Improving a minibinder against a nematode kinase domain

The binder covers a long, largely hydrophobic surface, made of loops and parts of several helices, on a protein kinase domain-containing protein from the Meloidogyne incognita group. All the structures and binding outcomes described here are computational predictions, not experimental measurements.

Target sequence: MEKLEDTSSKDNFILKILKGATISIKQLHDKDIIHLDIKLDNFVLGYKSNQTQIVTRPVINLKLIDFNSSVINGMYIDRVQLTTMNSVLKPPELEENDIENLSKSADIWAFGLMSYEIVHGELPNERSDLLEALESYRNNHSYNSRLDSLIKLCIAVDPNERPDIDQTLYGINEILKPEQGHQ

Starting binder, 69 residues: MKKLTREERSKLIEKILDISIEEYEARKDEIITLRELMSAGSNEEFIELVKKFLPGFEVEELLKEEAAQ

The predicted pose of the binder on its target:
């Protein structure tokens, strides 16, 4: 059976993973760094800080690796640098590698794709198939969990409609709460 | 505006984030990528990977942490 029998426990673990990923991205975004290669392959578990603090307060601490595509605010950005982005997975606003369209929201798009892959399975490996699948997903109201709603916001075609990293973290924390709130 | 090579930029980012990619590579038997974890072929394999790389983190404990604020 591919699915865990206790979907509630699996959903909570996935949300803790996504929280850890969001916190890791926030560390970059707070320093005006855009990663540009957010994906499952570039997060690692078991880094030293996880091992030293797990006993007293289990926390899923994910660390980003591979900054070969990353950009730093205030540094020169060559259009050629953007051409190294994955041509299937890049956000729509960067289709033509337009530097003026580059923002932290590109990392939010990639986080959305990664979250979709974790929850709904392997992404299409062709650009047109990916975009079609995402459009179908955004418009399919039967995917209506709070996590689906967050993912759909992260993969908005318009980068200005995507949440920033703080809004994304807030959304995950709200979903992790067990009921209508101790806000 | 300062132009850095790809390697120089990557090293600067490692310094800003206080991490070392070389240390990750040296400790690869102590870490796992999220890709590797999510590619587990069974629930049993997934649980074993969680226990190995997140010691002290149990699936049942996820429910307890959700209540904490």

The binder's first helix lies against the target's Ile33, Phe67 and Ile72, its middle runs along the target's Leu40 to Tyr47, and its later residues gather around the target's Phe13. Each candidate is made from, and compared with, the parent sequence, meaning the best design so far. Substitutions always refer to the binder.

The first candidate combines Tyr24Ile and Glu65Ser. Tyr24 rests on the target's Val44, Tyr47 and Lys63, while Glu65 has no lasting partner. The calculation favors the pair, which becomes the parent sequence. Ile24 packs against the target's Tyr47 and Ile65, and Ser65 only grazes the target. A compact hydrophobic side chain may suit this patch, though neither substitution is tested alone.

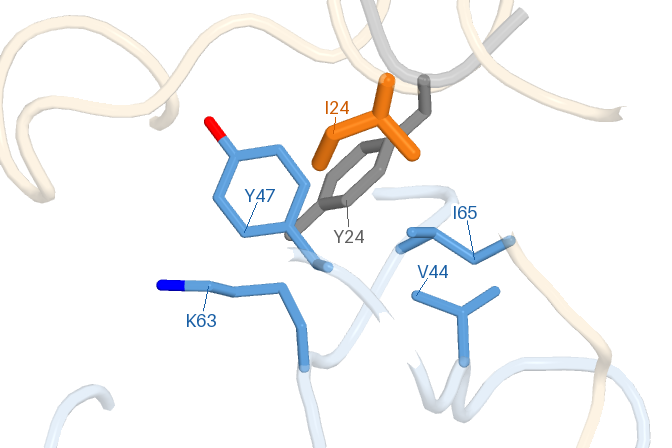
Tyr24Ile near the target's Val44, Tyr47, Lys63 and Ile65, with the old side chain gray, the new one orange and target residues blue. In every panel, a dashed line is a polar contact in that particular model; the description keeps to bonds found in a majority of the models.

Next come Ile13Lys and Phe57Trp. Ile13 sits among the target's Ile33, Phe67, Ser70 and Ile72, and Phe57 touches its Phe13, Lys16 and Ile60. This candidate is strongly disfavored. Lys13 keeps only the target's Phe67, Trp57 finds no stable contact, and the binder shifts. A charge in a hydrophobic site is probably costly, and the larger ring may also fit poorly.

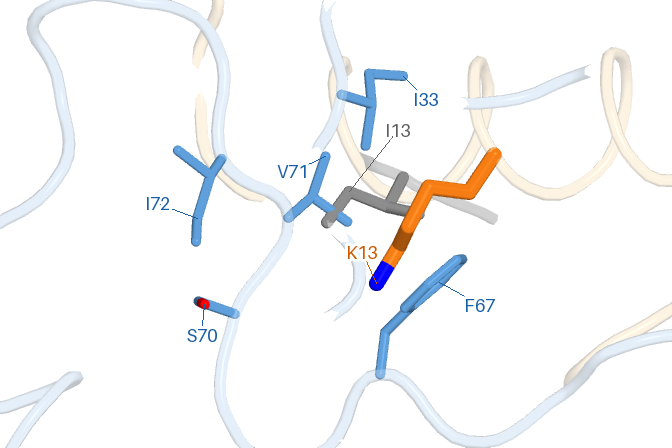
Ile13Lys beside the target's Ile33, Phe67, Ser70 and Ile72.

Arg27Phe replaces a residue that brushes the target's Tyr47 and Lys48, and Ile32Phe one that packs and shares a backbone hydrogen bond with the target's Leu45. The calculation disfavors them heavily. Phe27 reaches the target's Tyr47 and Phe32 keeps both interactions, so local contacts do not explain the result. Farther away, binder Leu4 and Arg6 each lose an interaction.

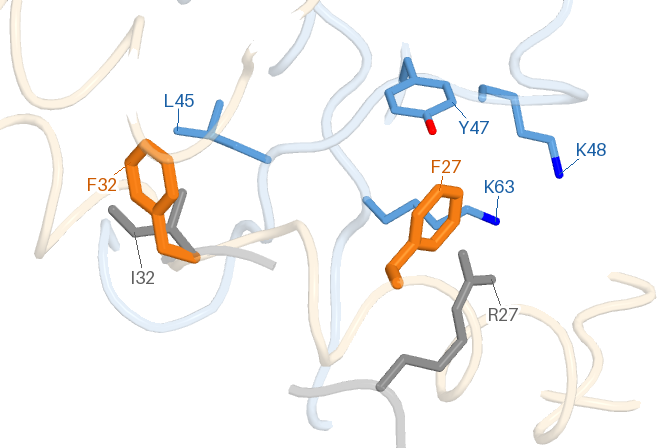
Ile32Phe and Arg27Phe near the target's Leu45, Tyr47 and Lys48.

Another candidate carries Lys3Asp, Ile16Val, Glu30Tyr and Leu54Met. On the target, Lys3 touches Tyr76, Ile16 touches Lys31 and Ile33, Glu30 skims Leu45, Gly46 and Lys48, and Leu54 meets Phe13, Leu45 and Ile60. The set is disfavored. Tyr30 gains packing and a backbone hydrogen bond with the target's Tyr47, but Asp3 loses contact, Val16 loses the target's Ile33 and Met54 its Phe13. The scattered losses probably outweigh the gain.

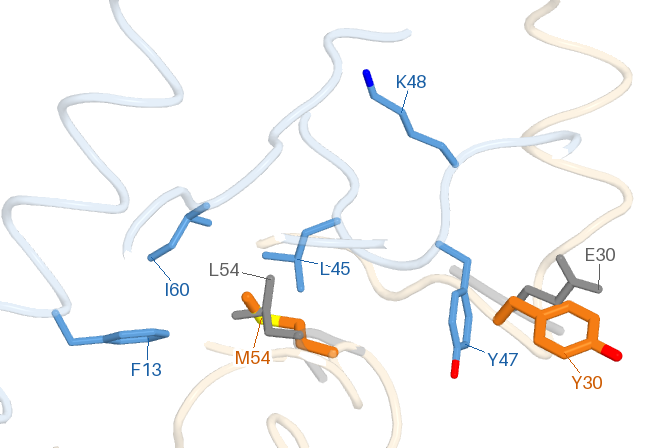
Glu30Tyr and Leu54Met with the target's Phe13, Leu45, Tyr47 and Ile60.

Lys3Tyr, Ile24Asp, Leu37Met and Glu66Val follow. Lys3 leans on the target's Tyr76, Ile24 on its Tyr47 and Ile65, and Leu37 on its Phe13 and Leu45, while Glu66 is free. They are disfavored by a wide margin. Tyr3 keeps its partner and Val66 stays free, but Met37 leaves the target's Phe13, and Asp24 trades its packing for a salt bridge to the target's Lys48. An exposed ion pair may be poor compensation for hydrophobic contact.

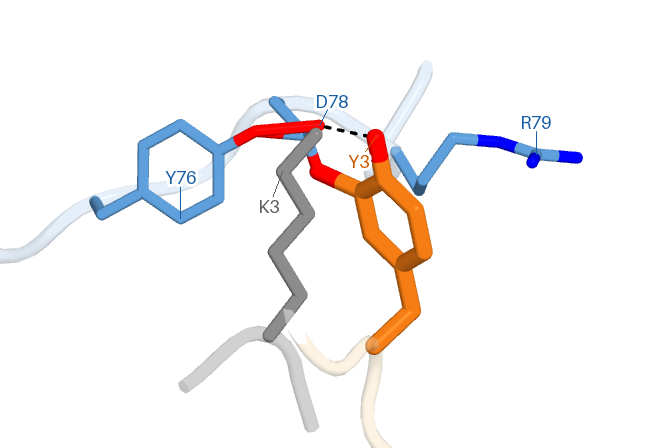
Lys3Tyr near the target's Tyr76, Asp78 and Arg79.

Leu34Val, Arg35Gln, Phe46Gly and Glu61Lys arrive together. Leu34 nestles among the target's Ile17, Leu40, Phe43 and Met114, and Arg35 forms salt bridges with its Asp41 and Glu117. Phe46 touches the target's Phe13, and Glu61 hydrogen-bonds with its Ser9. The calculation strongly disfavors this combination. The backbone hydrogen bonds at 34 and 35 survive, but Val34 gives up the target's Ile17 and Met114 while gaining its Leu62, Gln35 loses both salt bridges, and Gly46 and Lys61 lose contact. Any of these could contribute, and glycine may also destabilize its helix.

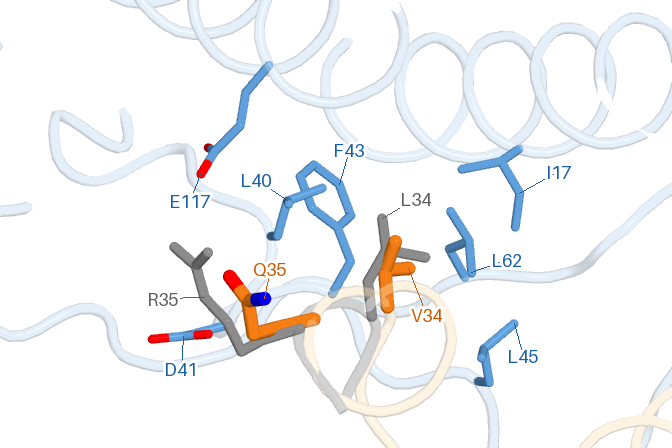
Leu34Val and Arg35Gln among the target's Ile17, Leu40, Asp41, Phe43 and Glu117.

The next candidate has Leu12Gln, Ile19Lys, Ile21Phe and Leu54Met. On the target, Leu12 covers Ile72 and Met75, Ile19 touches Phe67, Ile21 touches Ile65 and Phe67, and Leu54 meets Phe13, Leu45 and Ile60. It is disfavored. Met54 keeps its partners, but Gln12 loses the target's Met75, Phe21 loses its Ile65, and Lys19 turns from its Phe67 to its Lys63. Polar side chains at 12 and 19 plausibly suit these greasy surfaces less well.

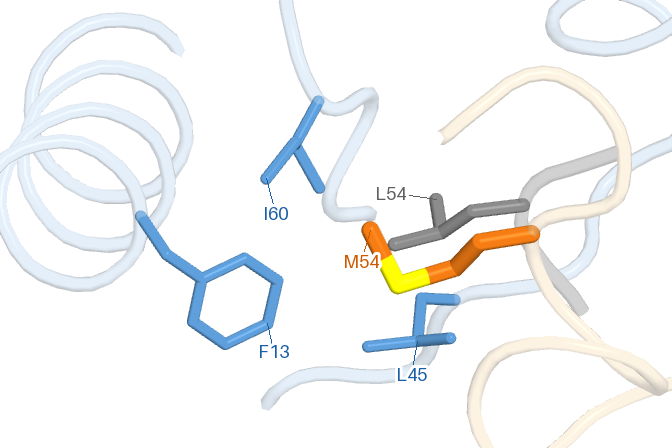
Leu54Met against the target's Phe13, Leu45 and Ile60.

Ile31Gln alters a residue lying on the target's Val44 and Tyr47, and Glu44Arg one with no regular partner. The calculation is essentially indifferent, so the parent sequence stays. Gln31 barely reaches the target and Arg44 remains unengaged, suggesting that the packing at 31 is dispensable.

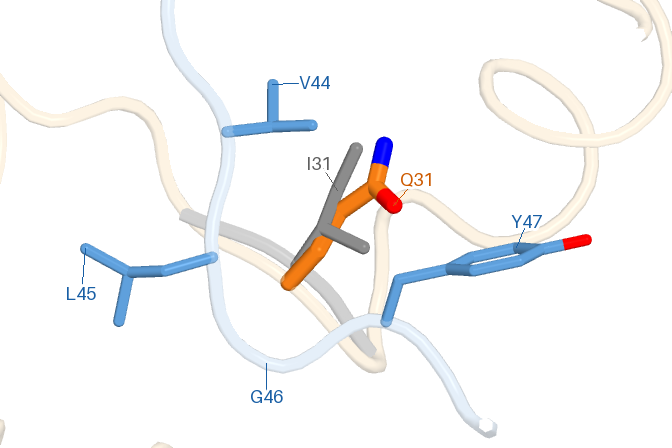
Ile31Gln beside the target's Val44, Leu45, Gly46 and Tyr47.

In the candidate with Ser10Ala and Glu66Arg, the original serine touches the target's Phe67 and the glutamate is free. It is neither favored nor disfavored. Ala10 holds the same contact and Arg66 makes none, so the hydroxyl at 10 seems unnecessary.

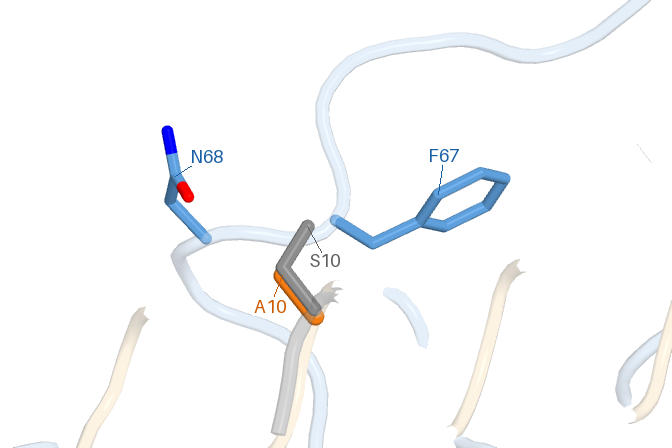
Ser10Ala next to the target's Phe67 and Asn68.

Ile21Thr and Phe57Tyr change residues that pack on the target's Ile65 and Phe67, and on its Phe13, Lys16 and Ile60, respectively. The pair is favored by the calculation and becomes the parent sequence. Surprisingly, Thr21 makes no persistent contact and Tyr57 keeps only the target's Ile60. However, binder Ser20 and Glu23 now hydrogen-bond with the target's Tyr47, so the benefit may come from the region around 21 settling differently.

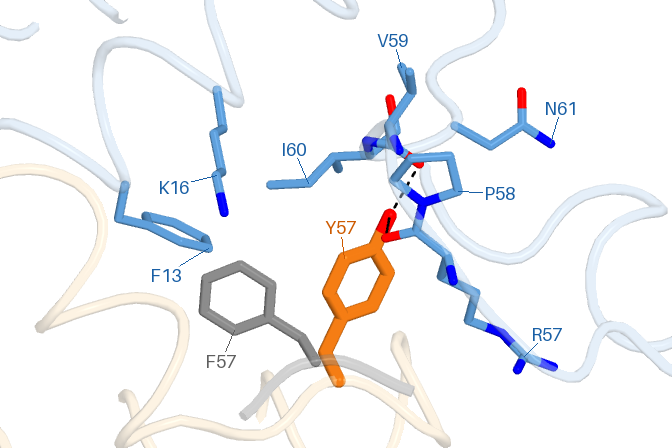
Phe57Tyr near the target's Phe13, Lys16, Pro58 and Ile60.

Then come Arg9Thr and Tyr57His. Arg9 hydrogen-bonds to the target's Gln81 and the backbone of its Asn68 and Ser70, and Tyr57 rests on its Ile60. The calculation shows no real preference. Thr9 loses those bonds and His57 moves to the target's Ile54. The arginine's bonds may be worth little, perhaps because water can replace them.

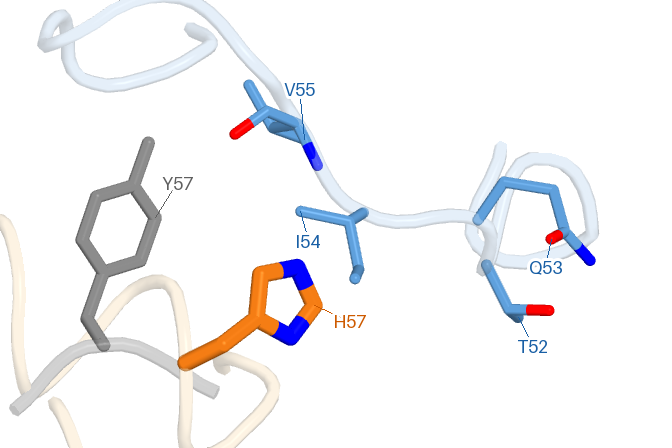
Tyr57His, with the old binder laid onto the new pose, near the target's Gln53, Ile54 and Val55.

Tyr57Phe restores the original ring at a position touching the target's Ile60, and is paired with Glu66Tyr, where the glutamate grazes the target's Asn12. The outcome is about level with the parent sequence. Phe57 regains the target's Phe13 and Lys16, and Tyr66 meets its Lys10. This hints that the earlier gain owed more to Thr21 than to Tyr57.

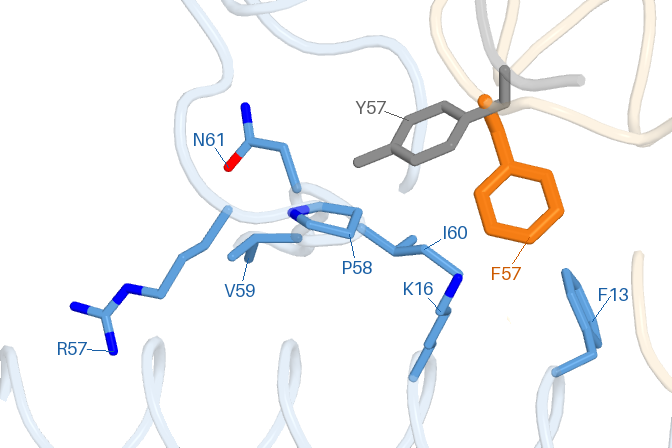
Tyr57Phe near the target's Phe13, Lys16, Pro58 and Ile60.

Ile19Leu changes a residue touching the target's Tyr47 and Phe67, and Ser65Ala one without a steady partner. The calculation disfavors them. Leu19 retains only the target's Phe67, and Ala65 skims its Ser9. Losing the branch next to the backbone at 19, or the hydroxyl at 65, might alter a loop, but the contacts leave the cause open.

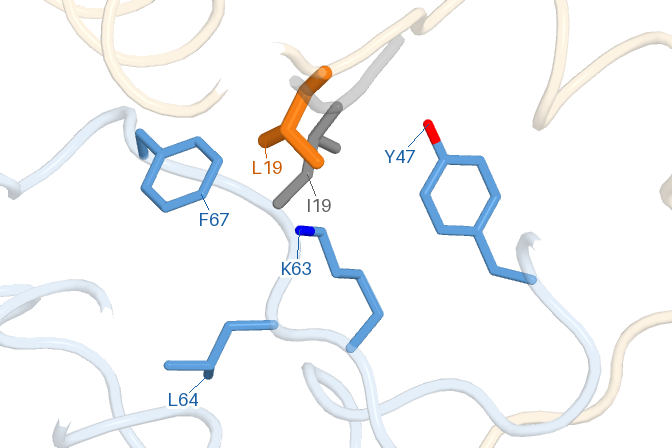
Ile19Leu among the target's Tyr47, Lys63, Leu64 and Phe67.

Glu30Asp, Ile32Leu, Leu62Trp and Leu63Tyr come next. Glu30 brushes the target's Leu45 and Gly46, Ile32 packs and pairs backbones with its Leu45, Leu62 touches its Phe13, and Leu63 grazes its Ser9. The calculation barely distinguishes this candidate from the parent sequence. Asp30 and Leu32 keep their contacts, Tyr63 has none, and Trp62 spreads over the target's Leu4, Ser9 and Phe13. Extra contact at this edge apparently adds little.

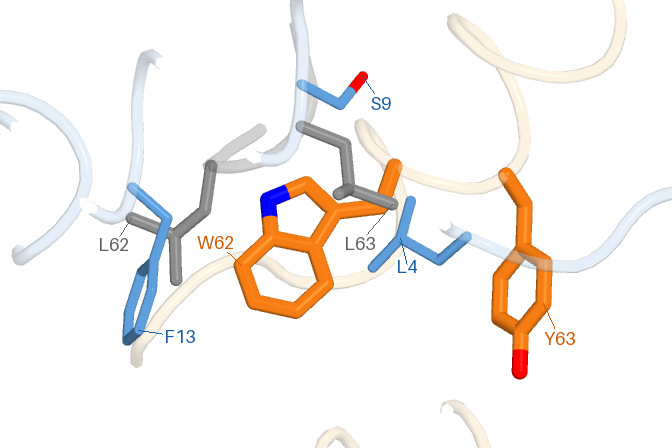
Leu62Trp and Leu63Tyr, with the old binder laid onto the new pose, near the target's Leu4, Ser9 and Phe13.

Leu12Gly and Glu14Asp shorten first-helix residues that touch the target's Ile72 and Phe67, respectively. They are disfavored. Both contacts vanish, the binder shifts, and its Ser10 and Ile19 leave the target's Phe67. Glycine and aspartate are poor helix formers, so a weaker helix may compound the lost packing.

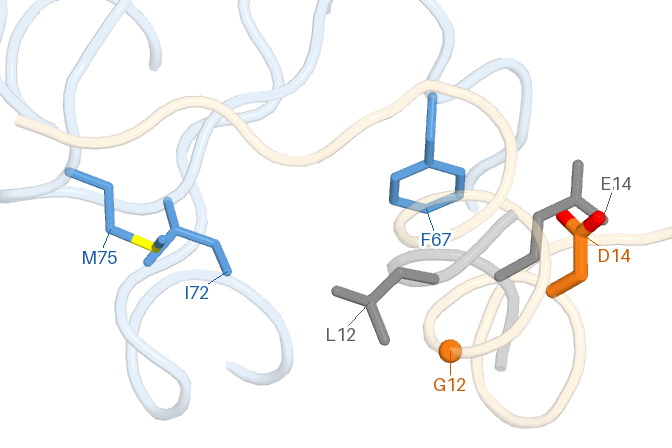
Leu12Gly and Glu14Asp near the target's Phe67, Ile72 and Met75.

Ile13Phe and Arg35Asn revisit the isoleucine set among the target's Ile33, Phe67, Ser70 and Ile72, and the arginine bridging its Asp41 and Glu117. The calculation disfavors this pair. The binder's new Phe13 keeps the same partners, but its Leu4, Ser10 and Leu12 lose theirs, possibly because the ring crowds the site. Asn35 hydrogen-bonds to the target's Asp41 but, like glutamine earlier, cannot supply the salt bridges.

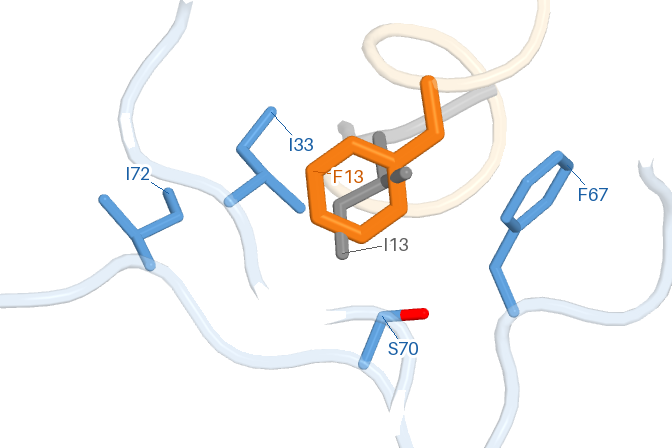
Ile13Phe among the target's Ile33, Phe67, Ser70 and Ile72.

Met1Ile and Met38Phe replace one methionine touching the target's Met75 and another just reaching its Leu40 and Ile118. Neither sequence is clearly favored over the other. Ile1 spans the target's Gly74 to Tyr76, and Phe38 packs on its Ile17 and Ile118. Small contact losses at binder Ile13 and Leu37 may offset these gains.

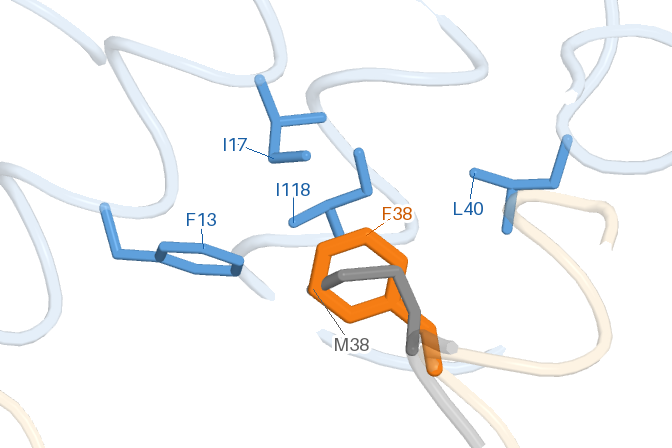
Met38Phe near the target's Phe13, Ile17, Leu40 and Ile118.

Another candidate joins Ile19Val, Glu58Asp, Leu62Val and Ala67Ile. Ile19 touches the target's Tyr47 and Phe67, Leu62 touches its Phe13, and Glu58 and Ala67 have no steady partners. It is favored by the calculation and becomes the parent sequence. Val19 keeps the target's Phe67, Val62 keeps its Phe13, Asp58 stays free, and Ile67 newly packs on the target's Phe13 and Ile14. That added hydrophobic cover is a plausible cause, though it is not isolated. Val19 lacks the Tyr47 contact just as Leu19 did, so that loss alone is unlikely to explain the leucine result.

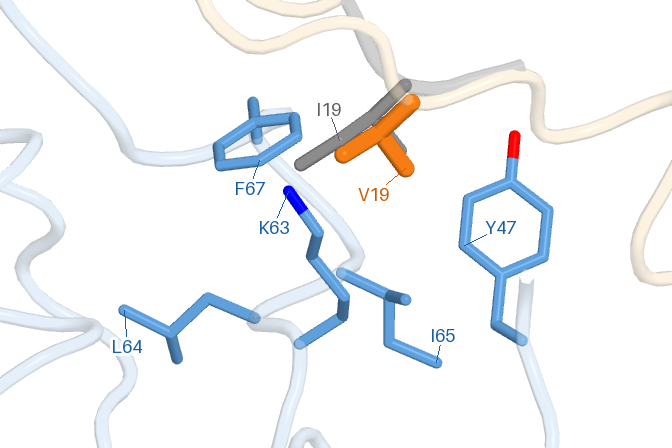
Ile19Val among the target's Tyr47, Lys63, Ile65 and Phe67.

This design is the best overall, strongly favored over the start and with a confidently predicted interface. It carries Ile19Val, Ile21Thr, Tyr24Ile, Phe57Tyr, Glu58Asp, Leu62Val, Glu65Ser and Ala67Ile.

Final binder: MKKLTREERSKLIEKILDVSTEEIEARKDEIITLRELMSAGSNEEFIELVKKFLPGYDVEEVLKSEIAQ

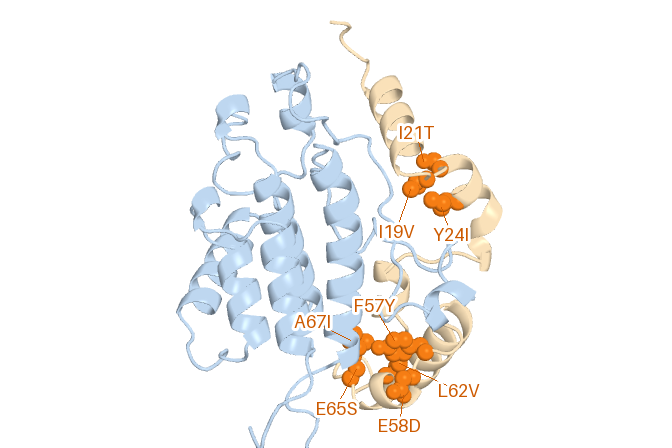
The whole final complex, with the target pale blue, the binder pale orange and side chains that differ from the start as orange spheres.

The predictions favor a binder that covers the hydrophobic patches around the target's Phe67 and Phe13 and holds the stretch between them. At the first patch they favor isoleucine at binder position 13, leucine at 12 and a branched valine or isoleucine at 19. At the second they favor hydrophobic residues at 46, 54, 62 and 67, with phenylalanine, tyrosine or histidine tolerated at 57. In between, the favored design has backbone hydrogen bonds from 32, 34 and 35, leucine at 34, and arginine at 35 facing the target's Asp41 and Glu117. Around the target's Tyr47, it has isoleucine at 24, threonine at 21 and hydrogen bonds from 20 and 23.

Since substitutions always come in groups, the warnings are inferences. The predictions argue against charge at binder positions 13, 19 and 24, bulkier rings at 13, 32 and 57, glycine in the contacting helices, and removing the positive charge at 35. Added contacts at the rim are not, by themselves, enough to improve predicted binding.